# A helical minibinder against a bacterial DUF2190 protein

The target was a bacterial protein of the DUF2190 family, possibly a single domain of it. The site lay across several strands and their adjoining loops, and the binder was a helical protein of 94 residues.

Target sequence: MMASQFVVDNQGVGMYPTLSMKVDTSADRDFSQTDLDANLTAGVVSDSNEAGMGAAGDKLFGKVVAVSAETDANGIPLTCTVQAGGVARFKYNTAAAPDLNQMVEVDGAGKVRVASAVDAFAPGGHKMRGVVIARDTTNETVDVWLG

Starting binder: SEERKEYREKAKEAIKELREEGEIRSLKDLFFFLLQLVQSAEGNEEKFRAIGDIPEDILDEEQAEALRAFRELQGQGLKNQELFRRIVEILENQ

All structures and effects described here were computed, with designs judged at the predicted interface, and none was measured.

At the start, binder helices 2 and 5 lay against the target's strands around Met103, Val131 and Trp145, while helix 1 met the loop bearing target Phe121 and His126. In each round, a script made replacements in the best design so far, called the reference, and the variant was compared with it.

## The surface around target Trp145

Round 1 introduced p.Phe32Met + p.Phe84Ile + p.Glu92Met. Binder Phe32 had spanned target Met103, Arg129 to Val131, and Trp145; Phe84 had touched target Asn101 and Ile133; and Glu92 had hydrogen-bonded to Trp145. The predicted affinity improved, and the variant became the reference. In a shifted pose, Met32 met target Trp145 and Leu146, Ile84 met Asn101 and Val131, and Met92 met Ile133 and Trp145. Aliphatic side chains may have fitted this nonpolar surface better, although no single replacement could be credited.

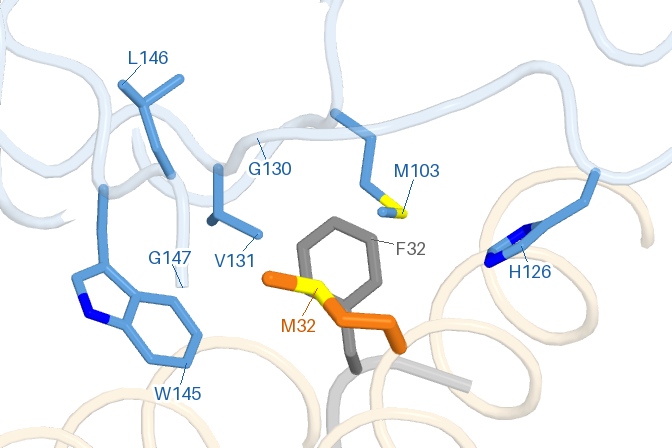
The replacement p.Phe32Met near target Met103, Val131, Trp145 and Leu146, with the old side chain gray, the new one orange and target residues blue. The close-ups each come from a single predicted structure, whose polar contacts are dashed; only those that persist from model to model count as bonds in the text.

Round 2 tested p.Lys28Arg + p.Glu42Asn. Binder Lys28 had rested against target Trp145 and Gly147, and Glu42 against target Ala117. With these in place, the binder was expected to bind far worse, and the pair was dropped. No reliable binding arrangement emerged, leaving no contacts to explain the loss.

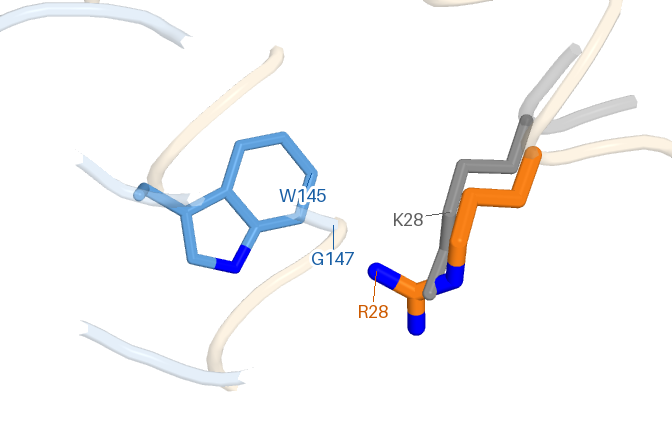
The replacement p.Lys28Arg beside target Trp145 and Gly147.

Round 3 combined p.Met32Gln + p.Gln36Arg + p.Leu37Asp. Binder Met32 had touched target Trp145 and Leu146, Gln36 had hydrogen-bonded to the backbone of target Gly125 and Met128, and Leu37 had touched Phe121. The model suggested that the set greatly hindered recognition, and it was discarded. The complex could not be placed with confidence. Polar or charged groups facing nonpolar surfaces would plausibly have shed water without compensation.

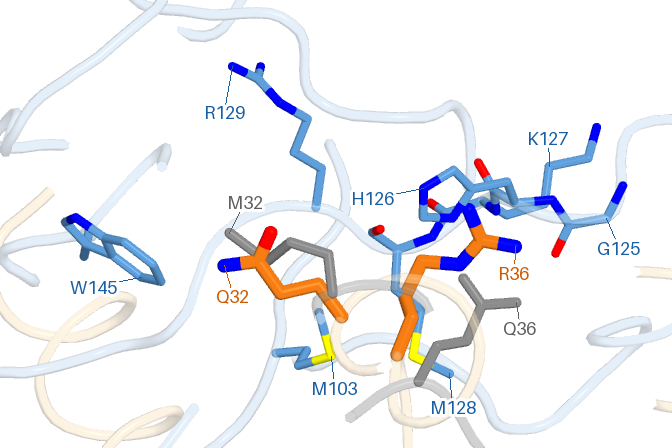
The replacements p.Gln36Arg and p.Met32Gln, laid onto the earlier pose, near target Met103, Gly125 to Arg129, and Trp145.

## Helix 2 and its surroundings

Round 4 made p.Glu42Ala, in a binder loop where the glutamate had leaned on target Ala117. The predicted affinity was compromised, so Glu42 stayed. Alanine only grazed Ala117, suggesting that this edge position needed a longer reach.

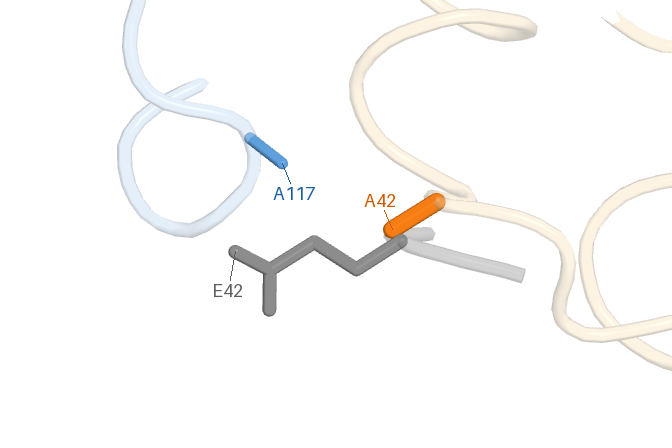
The replacement p.Glu42Ala beside target Ala117.

Round 5 tried p.Gln36Met. Besides its two backbone hydrogen bonds, the binder's glutamine had touched target His126 and Met128. With methionine in place, the modelled binding was far worse, and Gln36 was kept. Met36 contacted target Met103, Ala120 and His126 but made neither bond, and binder Gln39 lost its bond to the Met103 backbone. Although new bonds formed elsewhere, the loop's exposed backbone apparently needed an amide partner, which a nonpolar chain of similar size could not supply.

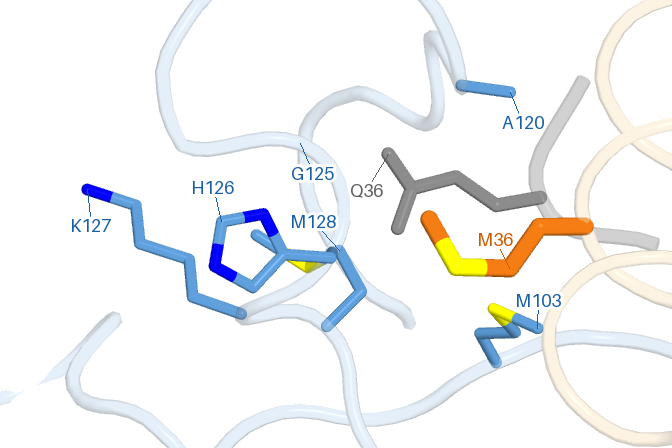
The replacement p.Gln36Met among target Met103, Ala120 and Gly125 to Met128.

Round 6 brought p.Lys10Ser + p.Met32Val + p.Leu91Tyr. Binder Lys10 had lain against target Phe121, and Met32 and Leu91 against Trp145. The model indicated sharply hindered recognition, and the reference stood. No dependable pose was found. Two shortened side chains and one enlarged one may have spoiled the fit at both aromatic residues.

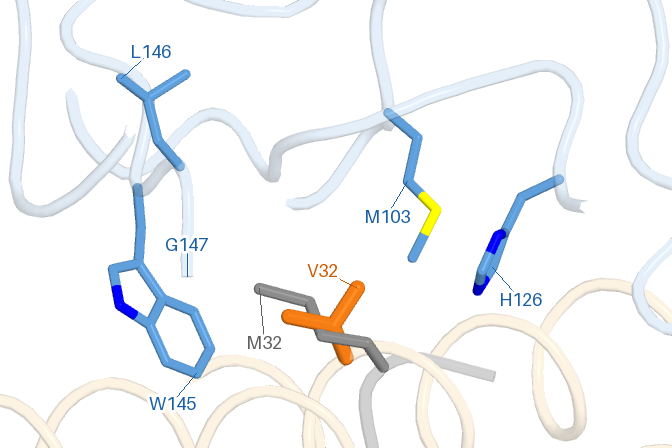
The replacement p.Met32Val near target Met103, Trp145 and Leu146.

Round 7 examined p.Lys10Leu + p.Leu35Ile + p.Arg85Leu, at binder positions that had touched target Phe121, Met103 and Asn101, respectively. The predicted affinity was severely compromised, and none was retained. The binder's placement was again uncertain, so the cause remained open; extra hydrophobicity was evidently not enough in itself.

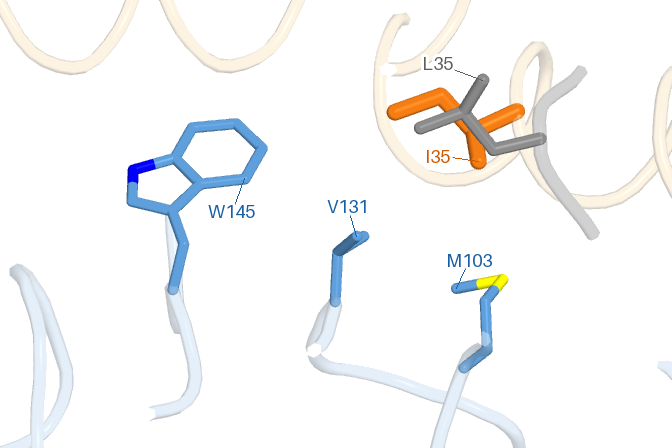
The replacement p.Leu35Ile near target Met103, Val131 and Trp145.

## The Asn101 edge and the neighboring aromatic residues

Round 8 introduced p.Gln81Glu in binder helix 5, where the glutamine had touched target Asn101 and Gln102. With glutamate in place, the binder was expected to bind far worse, and Gln81 remained. Glu81 kept only Asn101, the pose moved, and binder Gln36 lost its bond to the target's Met128 backbone. Since the two side chains were nearly identical in shape, the added charge or the lost hydrogen-bond donor was the likely cause.

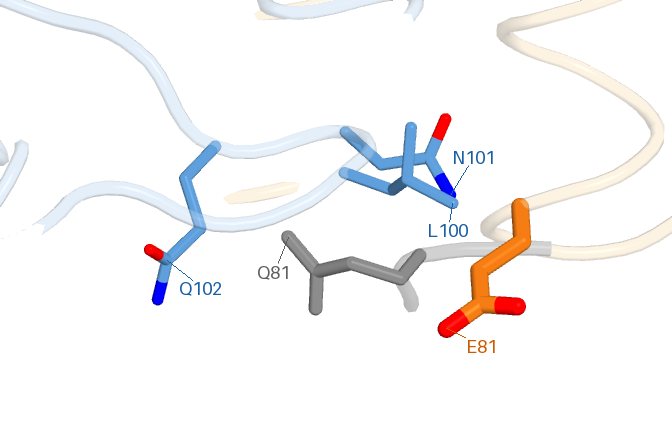
The replacement p.Gln81Glu beside target Leu100, Asn101 and Gln102.

Round 9 paired p.Phe33Tyr + p.Leu35Met. Binder Phe33 had touched target His126, and Leu35 had touched target Met103. The model suggested that the pair enhanced recognition, and it entered the reference. Tyr33 preserved the His126 contact, while Met35 lay against target Val131. A flexible methionine may have settled better onto the strand, and tyrosine offered a hydroxyl near the loop, but their contributions were not separated.

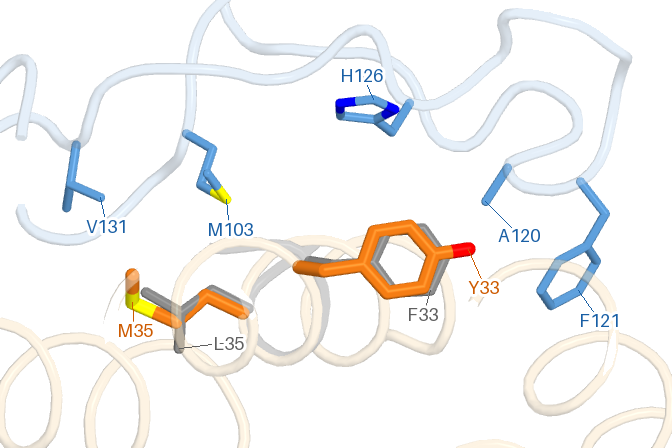
The replacements p.Phe33Tyr and p.Leu35Met near target Met103, Ala120, Phe121, His126 and Val131.

Round 10 tested p.Tyr7Phe + p.Leu91Ile, where the binder had contacted target Phe121 and Trp145, respectively. The predicted affinity was compromised, and both were set aside. Each new residue kept its partner, though binder Ala11 lost touch with Phe121. The contacts did little to explain this result.

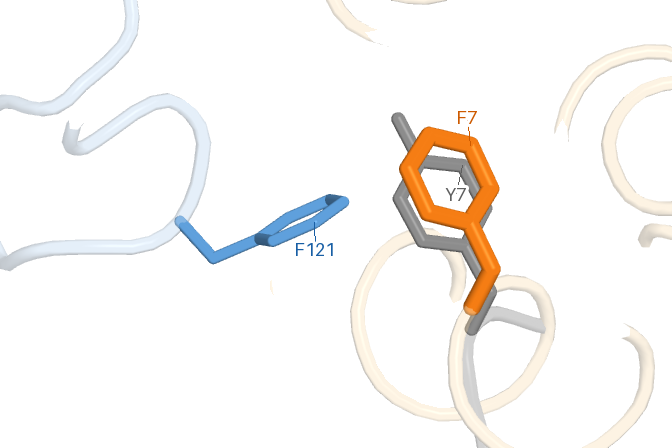
The replacement p.Tyr7Phe beside target Phe121.

## Helix 5 across the target's strands

Round 11 made p.Met92Tyr, at a binder methionine that had rested on target Trp145. With tyrosine in place, the computed binding was far worse, so Met92 stayed. The pose changed, and Tyr92 met target Tyr16 and Gly86 instead. The rigid ring probably could not occupy the methionine's place beside the tryptophan.

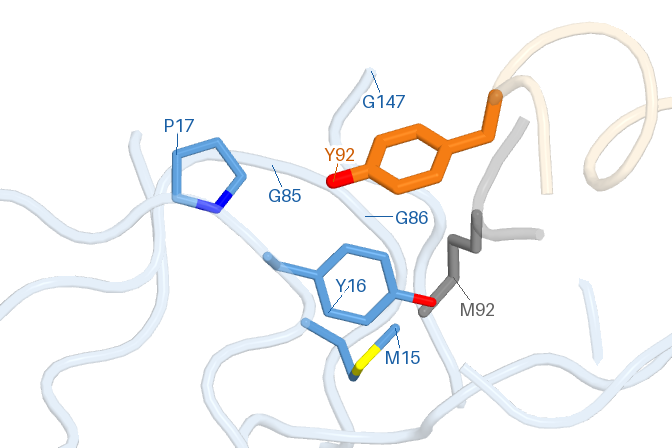
The replacement p.Met92Tyr, with the old binder laid onto the new pose, near target Met15, Tyr16, Pro17 and Gly86.

Round 12 tried p.Leu18Val + p.Met92Asn. Binder Leu18 had touched target His126, and Met92 had touched Trp145. The model pointed to greatly hindered recognition, and the reference was unchanged. Val18 still reached His126, while Asn92 hydrogen-bonded to Trp145, as the original glutamate had. That bond may have been a poor exchange for nonpolar contact, although the valine could have shared the blame.

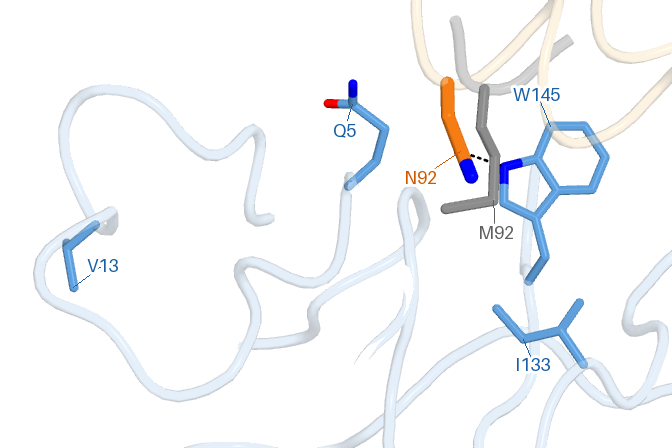
The replacement p.Met92Asn near target Ile133 and Trp145.

Round 13 combined p.Met35Leu + p.Gln81Tyr + p.Arg85Tyr. Binder Met35 had touched target Val131, Gln81 and Arg85 had both touched Asn101, and Gln81 had also met Gln102. The predicted affinity fell steeply, and the set was rejected. Leu35 kept Val131, but in a displaced pose Tyr81 met target Leu100 and Tyr85 met target Phe6. Binder Gln36 also lost its Met128 backbone bond. The two rings may have been too bulky for this polar edge.

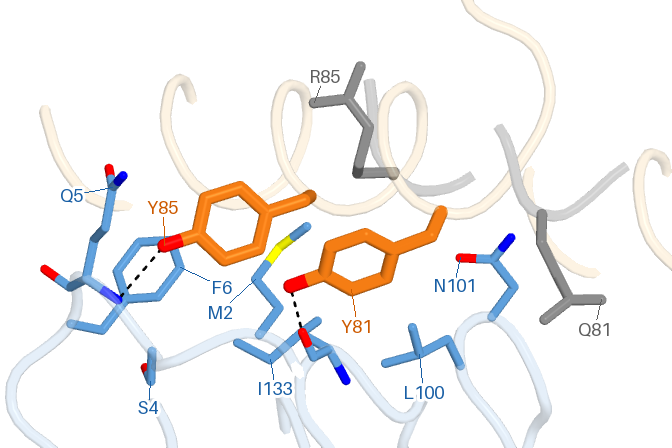
The replacements p.Gln81Tyr and p.Arg85Tyr near target Phe6, Leu100, Asn101 and Ile133.

Round 14 introduced p.Gln81Asp, at the same binder contact with target Asn101 and Gln102. With aspartate in place, the binder was expected to bind worse, and glutamine was kept. Like glutamate, Asp81 held only Asn101. Both results suggested that a carboxylate was unwelcome here, perhaps because target Asp99 lay nearby.

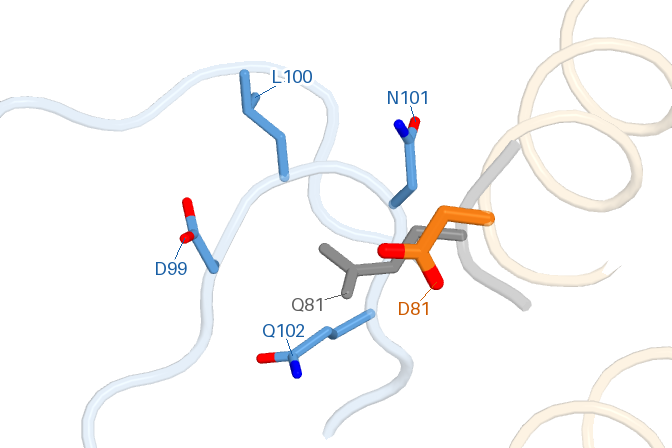
The replacement p.Gln81Asp beside target Asp99, Leu100, Asn101 and Gln102.

## A binder loop and the Phe121 patch

Round 15 tested p.Ile58Val, at a binder loop residue that had made no persistent contact with the target. The model suggested enhanced recognition, and the variant became the reference. Val58 also stayed clear of the target. Elsewhere, binder Gln36 gained target Met103, Leu37 gained Ala120, and Tyr33 bonded to the Ala120 backbone, while binder Lys10 and Ala14 drew away from Phe121. The effect was presumably indirect, through the seating of the helices. The Tyr33 bond could not explain it alone, having also appeared in several rejected variants.

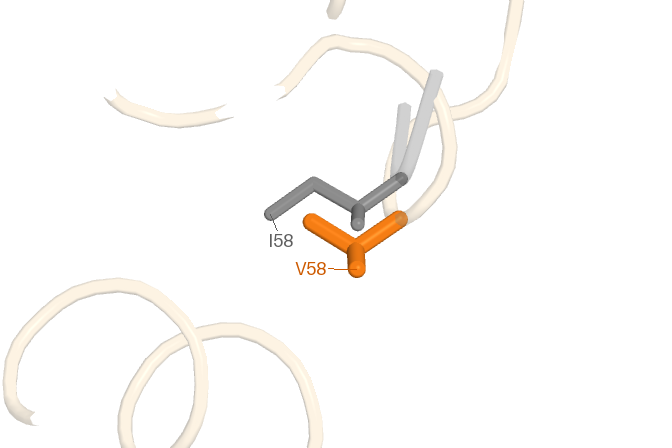
The replacement p.Ile58Val, with no target residue close enough to be drawn.

Round 16 paired p.Lys10Tyr + p.Leu37Asn. Binder Lys10 had only brushed target Phe121, whereas Leu37 had covered Ala120 and Phe121. The predicted affinity was severely compromised, and the pair was dropped. Both new residues touched Phe121, but Asn37 missed Ala120, and binder Tyr33 and Gln36 lost bonds to the backbone of target Ala120 and Lys127, respectively. An amide on this nonpolar patch was a plausible cause, though it was not tested alone.

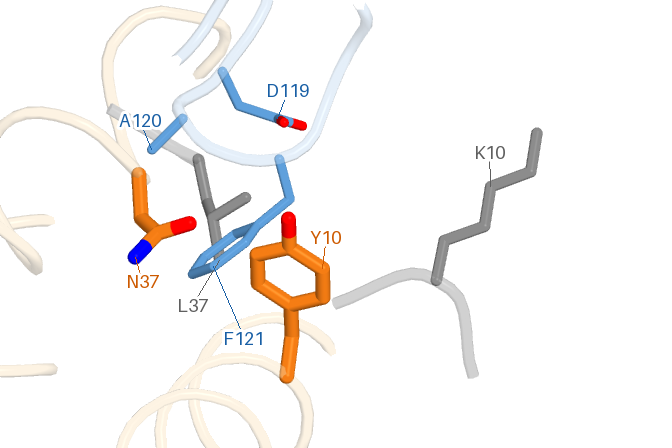
The replacements p.Leu37Asn and p.Lys10Tyr near target Asp119, Ala120 and Phe121.

Round 17 made p.Met32Val + p.Leu37Val. Binder Met32 had rested on target Trp145, and Leu37 on Ala120 and Phe121. With both valines in place, the modelled binding was worse, and neither was adopted. Val37 kept its partners, but Val32 lost Trp145 and scarcely reached target Met103, and the bond from binder Tyr33 to Ala120 disappeared. Valine was probably too short at position 32, and its branching also suits helices poorly.

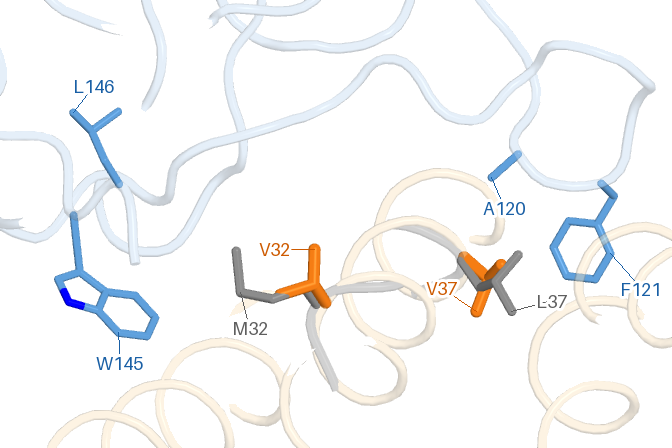
The replacements p.Leu37Val and p.Met32Val near target Ala120, Phe121, Trp145 and Leu146.

## The interface as a whole

The best design came from round 15 and carried p.Phe32Met + p.Phe33Tyr + p.Leu35Met + p.Ile58Val + p.Phe84Ile + p.Glu92Met. It was predicted to bind far better than the starting design, with a confidently modelled interface.

Final binder: SEERKEYREKAKEAIKELREEGEIRSLKDLFMYLMQLVQSAEGNEEKFRAIGDIPEDVLDEEQAEALRAFRELQGQGLKNQELIRRIVEILMNQ

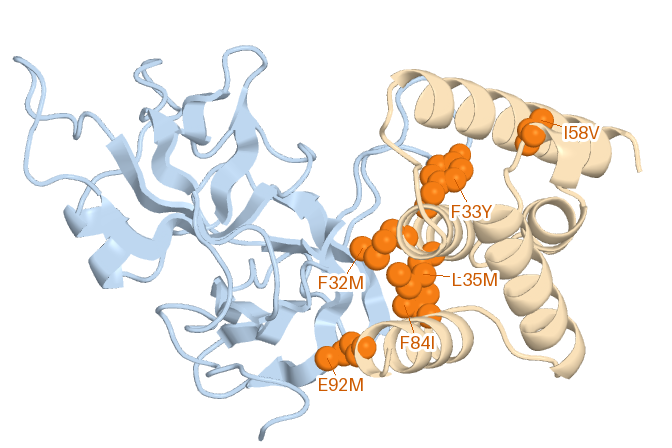
The whole final complex, with the target pale blue, the binder pale orange and side chains that differ from the start as orange spheres.

The predictions favored aliphatic cover for the target's strands: binder Met32, Leu91 and Met92 on Trp145, Met35 and Ile84 on Val131, and Val88 on both. Target Phe121 was enclosed by binder Tyr7, Ala11, Leu37 and Ile51, with binder Lys47 forming a salt bridge to the neighboring Asp119. Away from the interface, valine was preferred to isoleucine at binder position 58.

Exposed target backbone called for neutral polar partners. Binder Gln36 bonded to Lys127 and Met128, Gln39 to Met103 and Ala115, Tyr33 and Ser40 to Ala120, and Gln81 to Leu100.

Single replacements argued against methionine at binder position 36, acids at 81, tyrosine at 92 and alanine at 42. Less directly, combined replacements argued against short or polar residues at 32 and 37. Overall, the predictions favored long, flexible nonpolar side chains over the strands, with glutamines kept where they could reach the target's backbone.